User: The target is the bacterial endoribonuclease MazF: MSIKQFDIIYIDLNPTRGREKQNIRPCLVINNQMMIDGTEFVWVVPITNRELRYPTDIELKTKKGLVSGVIDTIQIRALDLNARQHNYKDALQDNLKSKVLKAIQTYLNPNY
The starting binder is a nanobody: ELQLVESGGGLVQAGGSLTVSCAASGDTFGIVIMGWSRQAPGKERELVAEILNSGFISYADTVKGRFTISRDNAKNTLYLQMNSLKPEDTAMYYCAANDGRTSPGEYDHWGQGTQVTVSG

Predicted structure:
């Protein structure tokens, strides 16, 4: 298995419903490597070309510079890598890893 | 059968602008990604820009801010607007498509290319 935590992958998000992001788009892998390797599931957040709008939006910077945009931390998806066509594209710059994890943790904080 | 035909290449002075086009015909349903790659003599082909069926657009660092990819779905035509051209942009420019049968980010249909030459 070649997909790592904090990789940027192209993956087909369909099927979807309602306001869920759909079709093939870049996604950031956020679950840790032990869980990826043990379950072959990834937890992903999609990347979009929109302007920064929400407090949890993070401007994406990647190691190879191949993907830019906004990390949409609201739309976390759990996806089975064996059931979906996907491909590695890039990886998140190291200096953004903590910021991404903190943004996601905000949604899990029971004191809001 | 899916066919991709590029046009619009030519000779342009450094600092100039040029738009290349790619007409897709035949079995165009199922196209999920289209893109432009280029190959200069003696160099490997490199991806320049791509547009995914989500509307997401990606550019190579070397062309960001200068090149714009767009797609007219009604005409099945892909465009690349190239501004502020440099001699380093000289290459054969290829249109490419993924029809959903291979991994995203791979291309299985290619045009024959259109030459862009930038003189200093």
């Amino acid at each position: 298995m070649s997909i790592k935590q904090f990789d940027i992958i192209y993956i087909d998000l369909n099927p979807t419903r309602g306001r869920e992001k759909q079709n093939i788009r870049p996604c950031l892998v956020i679950n840790n490597q032990m869980m990826i390797d043990g379950t072959e599931f990834v937890w992903v957040v999609p990347i979009t070309n929109r302007e920064l709008r929400y407090p949890t939006d993070i401007e994406l910077k990647t190691k190879k510079g191949l993907v830019s945009g906004v990390i949409d931390t609201i739309q976390i998806r759990a996806l089975d890598l064996n059931a979906r066509q996907h491909n590695y594209k890039d990886a998140l710059q190291d200096n953004l890893k903590s910021k991404v994890l903190k943004a996601i943790q905000t949604y899990l904080n029971p004191n809001y | 059968e899916l066919q991709l035909v590029e046009s619009g290449g030519g000779l342009v002075q450094a600092g100039g602008s040029l738009t290349v086009s790619c007409a897709a015909s035949g079995d165009t349903f199922g196209i999920v990604i289209m893109g432009w790659s280029r190959q200069a003599p003696g160099k490997e082909r490199e991806l320049v820009a791509e547009i995914l069926n989500s509307g997401f657009i990606s550019y190579a660092d070397t062309v960001k801010g200068r090149f714009t990819i767009s797609r007219d779905n009604a005409k099945n035509t892909l465009y690349l607007q190239m501004n502020s051209l440099k001699p380093e942009d000289t290459a054969m420019y290829y249109c490419a498509a993924n029809d959903g049968r291979t991994s995203p980010g791979e291309y299985d249909h290619w045009g024959q290319g259109t030459q862009v030459t930038v003189s200093g």
Where do they meet?

Reply: The site spans strands and loops of MazF. With each chain numbered sequentially, the binder's CDR2 lays L52 against target Y10, I24 and R25, and F56 against target P26, I47, T48, N49 and V67, while its E50 forms a salt bridge with target K89. From CDR3, P104 rests on target Y10, I24, Q85 and H86. All structures and outcomes here come from computing and comparing predicted interfaces, not from measurement.

User: What do S54L and P104S do in the first round?

Reply: Predicted binding is much weaker, with no reliable placement of the binder. Leucine cannot keep S54's hydrogen bond to the target's I24 backbone, and serine lacks P104's nonpolar ring. Either could be responsible.

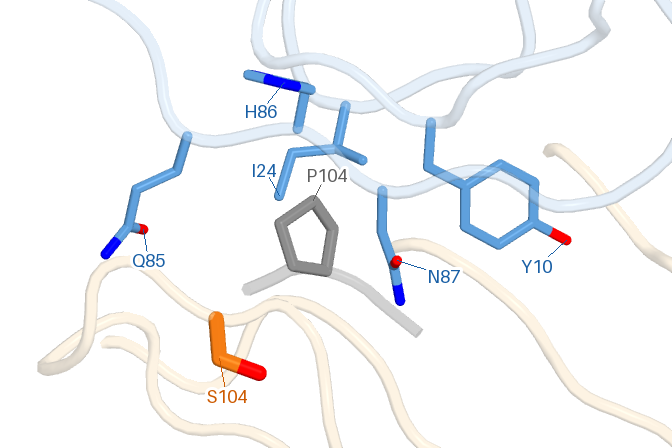
P104S, laid onto the earlier pose, with the old side chain gray, the new one orange, and target Y10, I24 and Q85 to N87 blue. In every panel, a dashed line is a polar contact in that particular model; the text follows the consensus of the predictions, so the two can differ.

User: What about F56Q with T102L?

Reply: A large predicted loss, and the pose becomes uncertain. T102 only grazes target Q85, whereas F56 covers a broad patch that polar glutamine may fill poorly, though the mutations are not separated.

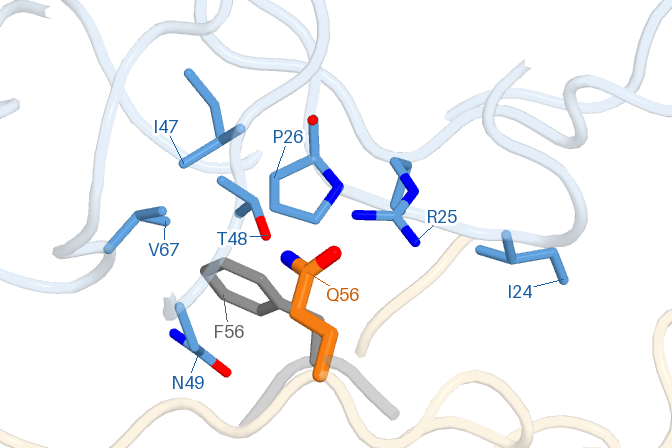
F56Q on the earlier pose, near target P26, I47 and V67.

User: And V32N?

Reply: Predicted binding is about the same, so V32 stays. Asparagine leans on target I24 as valine does, suggesting that this CDR1 contact tolerates polarity.

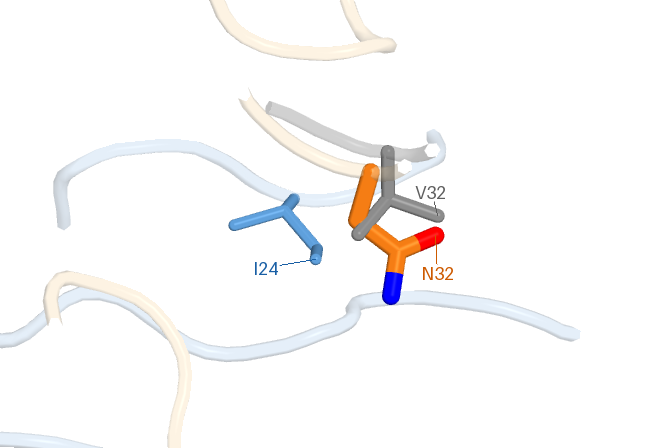
V32N beside target I24.

User: How do F56L and R101Y fare?

Reply: They give much weaker predicted binding and no dependable pose. CDR3's R101 only brushes target Q85. Leucine keeps position 56 hydrophobic but may lack the ring's reach, although the new tyrosine could also contribute.

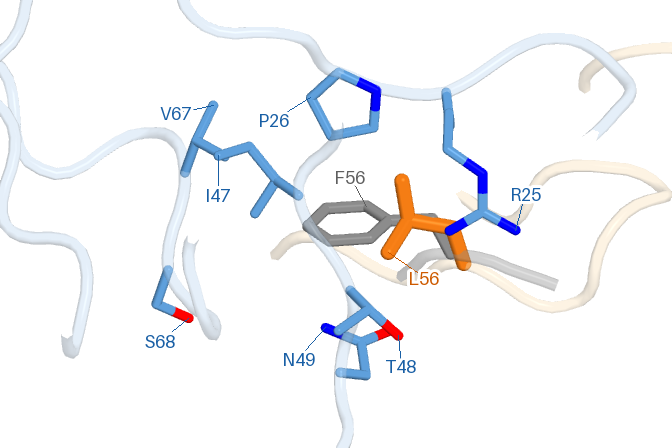
F56L on the earlier pose, near target P26, I47 and N49.

User: F56S with P104N?

Reply: The predicted loss is large, and the binder finds no convincing position. Both rings give way to small polar groups, plausibly uncovering the surfaces around target P26 and Y10.

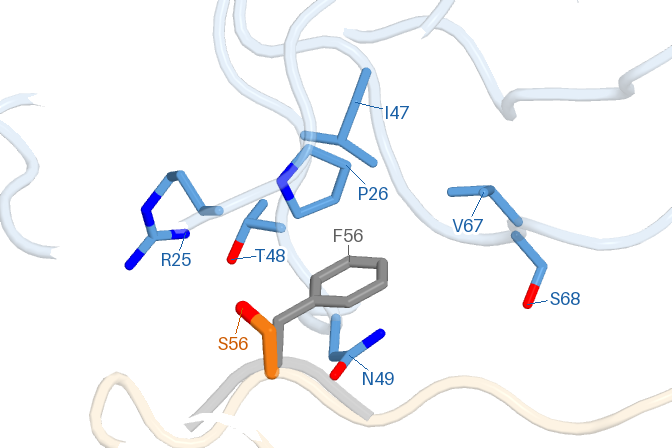
F56S on the earlier pose, facing target P26, I47 and V67.

User: What does I57L do?

Reply: It leaves predicted binding essentially unchanged and is not kept. Binder position 57 hydrogen-bonds to target N49 through its backbone, which either residue supplies.

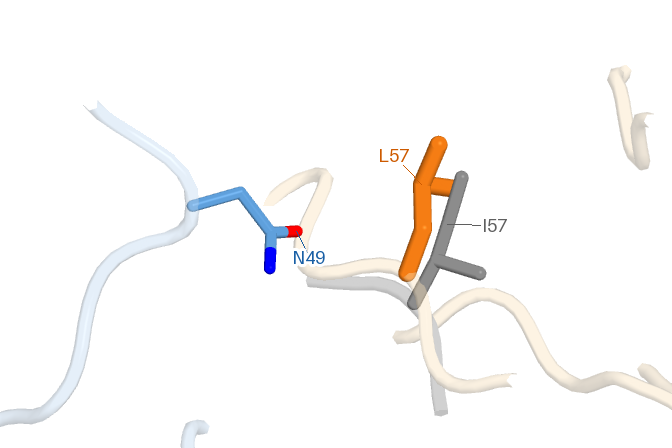
I57L next to target N49.

User: And L52F?

Reply: Predicted binding is much stronger, making this the best design so far. Phenylalanine retains target Y10, I24 and R25 and also reaches P26, so its broad ring probably fills this surface better. Binder S58 and Y59 gain hydrogen bonds to target S68, and binder D61 to target G65, while the binder's N53 and S54 lose theirs to target I24.

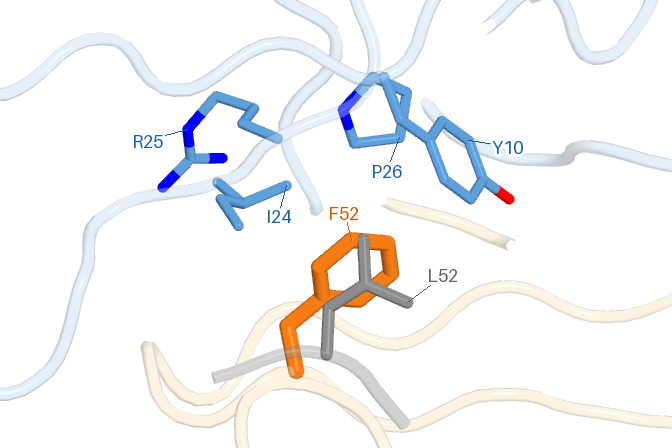
L52F among target Y10, I24, R25 and P26.

User: What happens on adding S54W and E106Y?

Reply: A large predicted loss follows, without a trustworthy pose. Beforehand, S54 skims target N23 to R25, and CDR3's E106 skims target N87. Bulky aromatics may not fit there, but such light contacts do not settle the cause.

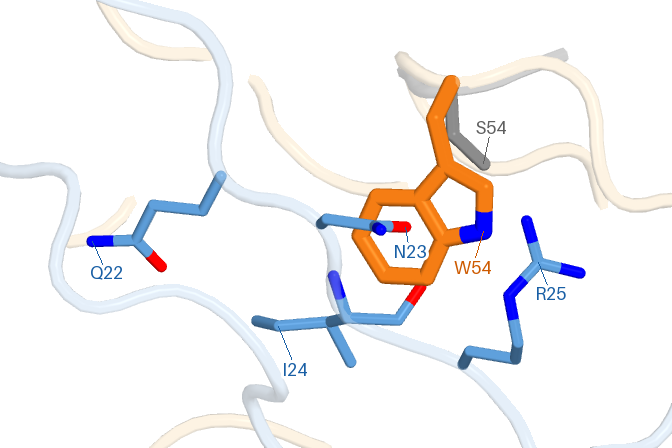
S54W on the earlier pose, by target Q22 to R25.

User: S54D together with I57L?

Reply: This is a predicted gain, and both are carried forward. Aspartate turns a glancing contact into a salt bridge with the target's positive R25, while L57 keeps the backbone bond to target N49. Binder F56 also meets target R25, and the binder's G105 backbone bonds to target K89. Since I57L alone is neutral in an earlier round, S54D is the likelier cause.

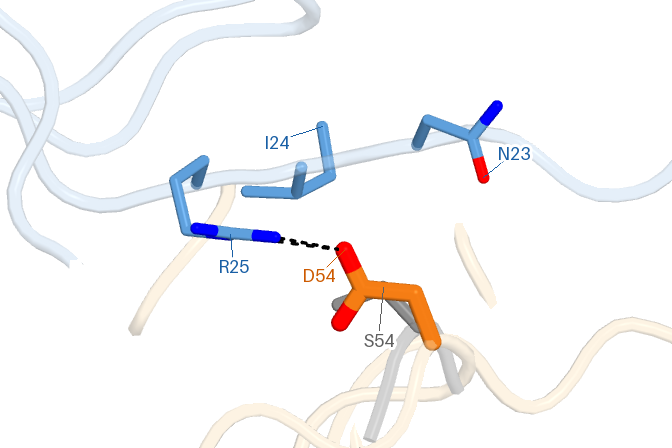
S54D with target N23, I24 and R25.

User: What about S103T?

Reply: Predicted binding holds level, so S103 remains. Both side chains lie against target N87, and the extra methyl apparently adds little.

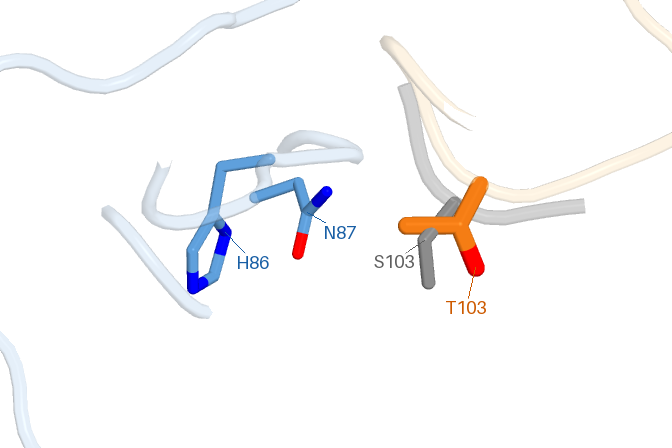
S103T near target H86 and N87.

User: And G105D?

Reply: There is no appreciable predicted change, and glycine stays. Aspartate touches target Y10 and hydrogen-bonds to target N87, but target K89 loses its bond to the binder's 105 backbone and its salt bridge with binder E50. Gains and losses may cancel.

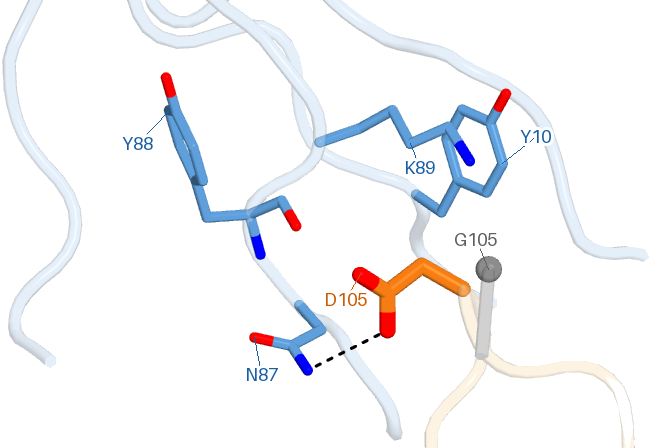
G105D with target Y10, N87 and K89.

User: How does the round with L57H and S58A go?

Reply: Binding is predicted to be much weaker. Histidine adds packing and a hydrogen bond at target N49, but alanine lacks the hydroxyl that bonds to the target's S68 backbone. That bond may matter more, or histidine may carry its own cost.

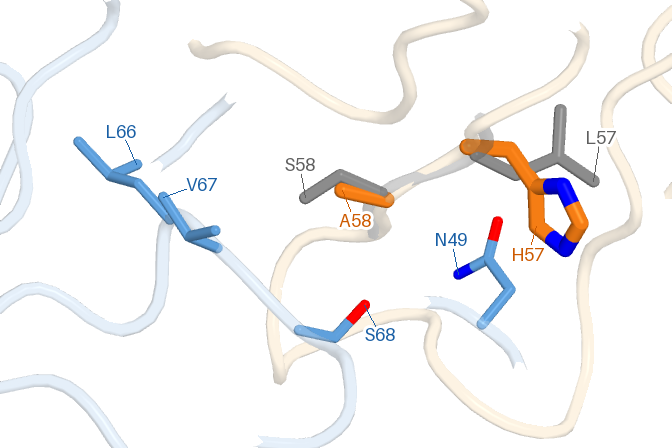
L57H and S58A beside target N49 and L66 to S68.

User: V32I with S103P?

Reply: The prediction hardly moves, and neither is adopted. Isoleucine still meets target I24 and proline still meets target N87, suggesting that these contacts tolerate modest changes of shape.

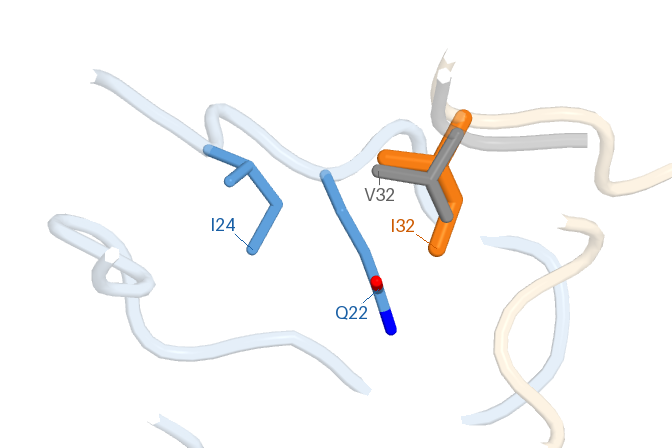
V32I near target Q22 and I24.

User: What do S58N and R101T do?

Reply: Predicted binding is stronger, and both join the best design so far. Asparagine keeps the bond to the target's S68 backbone, adds others to target Y10 and the L66 backbone, and rests on target V67. Its amide both donates and accepts hydrogen bonds, which may suit this spot. Binder position 101 has no lasting contact before or after, but could act through CDR3's shape, as neighbouring G100 now bonds to target Q22. The salt bridge from binder K64 to target E59 disappears. Neither mutation can take sole credit.

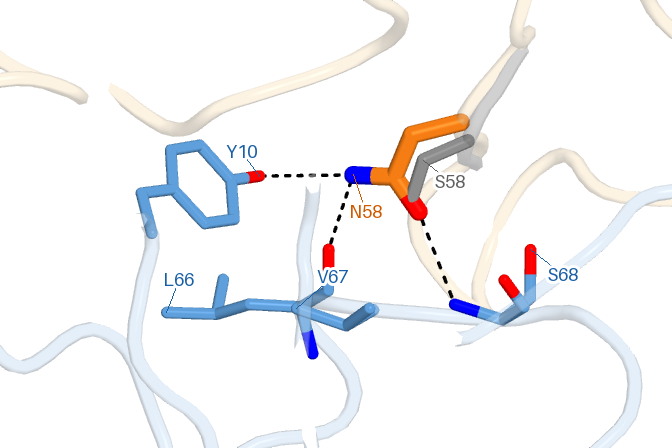
S58N with target Y10 and L66 to S68.

User: G55H and S103H?

Reply: They bring a large predicted loss. Binder position 55 still only grazes target N49, while H103 leaves target N87. The binder shifts, losing the salt bridge to target K89 and some CDR1 packing, perhaps because one or both histidines are too bulky.

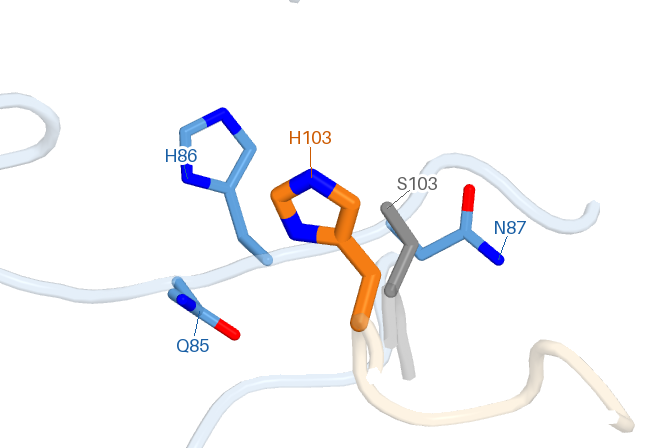
S103H near target Q85, H86 and N87.

User: What does V32N do in this background?

Reply: Predicted binding is again comparable, so valine is retained. Asparagine hydrogen-bonds to target Q22 but leaves target I24, and binder G100 loses its own bond to Q22, apparently an even trade.

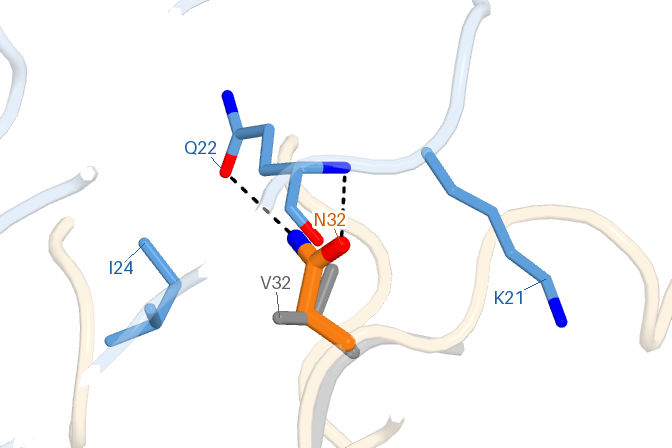
V32N with target K21, Q22 and I24.

User: And F56E with L57F?

Reply: Much weaker binding is predicted. Glutamate touches target R25 and bonds to target N49 but abandons the target's P26, I47 and T48, and binder F52 also loses P26. F57 keeps its backbone bond and adds packing on target N49. The lost nonpolar cover is a plausible cause, though not isolated.

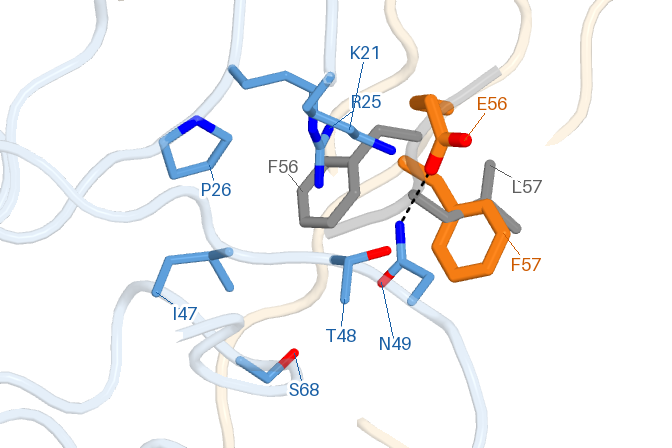
F56E and L57F near target R25, P26 and I47 to N49.

User: What about N58P?

Reply: The predicted loss is large, leaving no credible pose. Proline removes the amide that links target Y10, L66 and S68, and may also distort the binder's backbone.

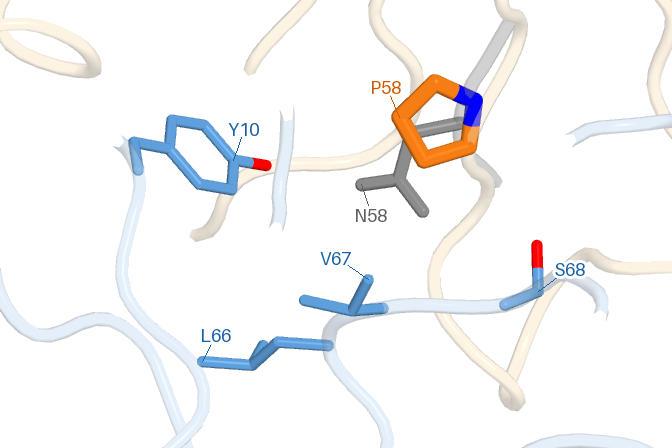
N58P on the earlier pose, by target Y10 and L66 to S68.

User: Which design is best overall?

Reply: The one carrying L52F, S54D, I57L, S58N and R101T, with much stronger predicted binding than the start: ELQLVESGGGLVQAGGSLTVSCAASGDTFGIVIMGWSRQAPGKERELVAEIFNDGFLNYADTVKGRFTISRDNAKNTLYLQMNSLKPEDTAMYYCAANDGTTSPGEYDHWGQGTQVTVSG

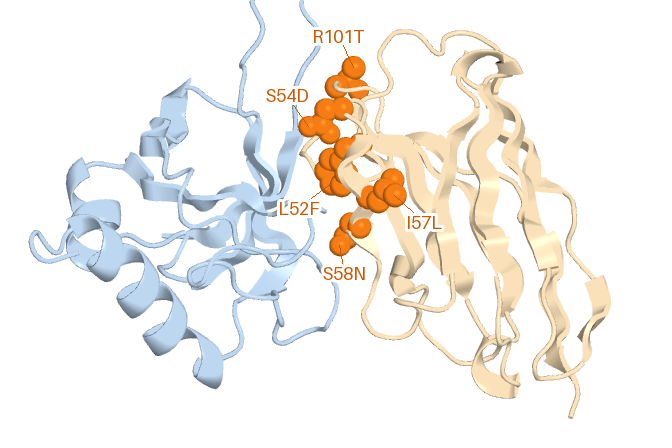
The final complex, with MazF pale blue, the binder pale orange and side chains that differ from the start as orange spheres.

User: So what does this target want from a binder?

Reply: The predictions favor an interface carried by CDR2. The clearest evidence is for phenylalanine at 52, covering target Y10 and I24 to P26. Paired mutations point to an aromatic ring at 56 over target P26 and I47 to N49, a small acidic residue at 54 facing target R25, and a hydrogen-bonding amide at 58 between target Y10 and the L66 to S68 backbone. The best design also keeps its E50 paired with target K89 and its P104 against target Y10 and I24.

Binder positions 32, 57 and 103 accept modest substitutions with little predicted change. The predictions argue against proline at 58 and, less certainly because the mutations come in pairs, against alanine there, replacing F56 or P104, or placing bulky residues at 54, 55 or 103.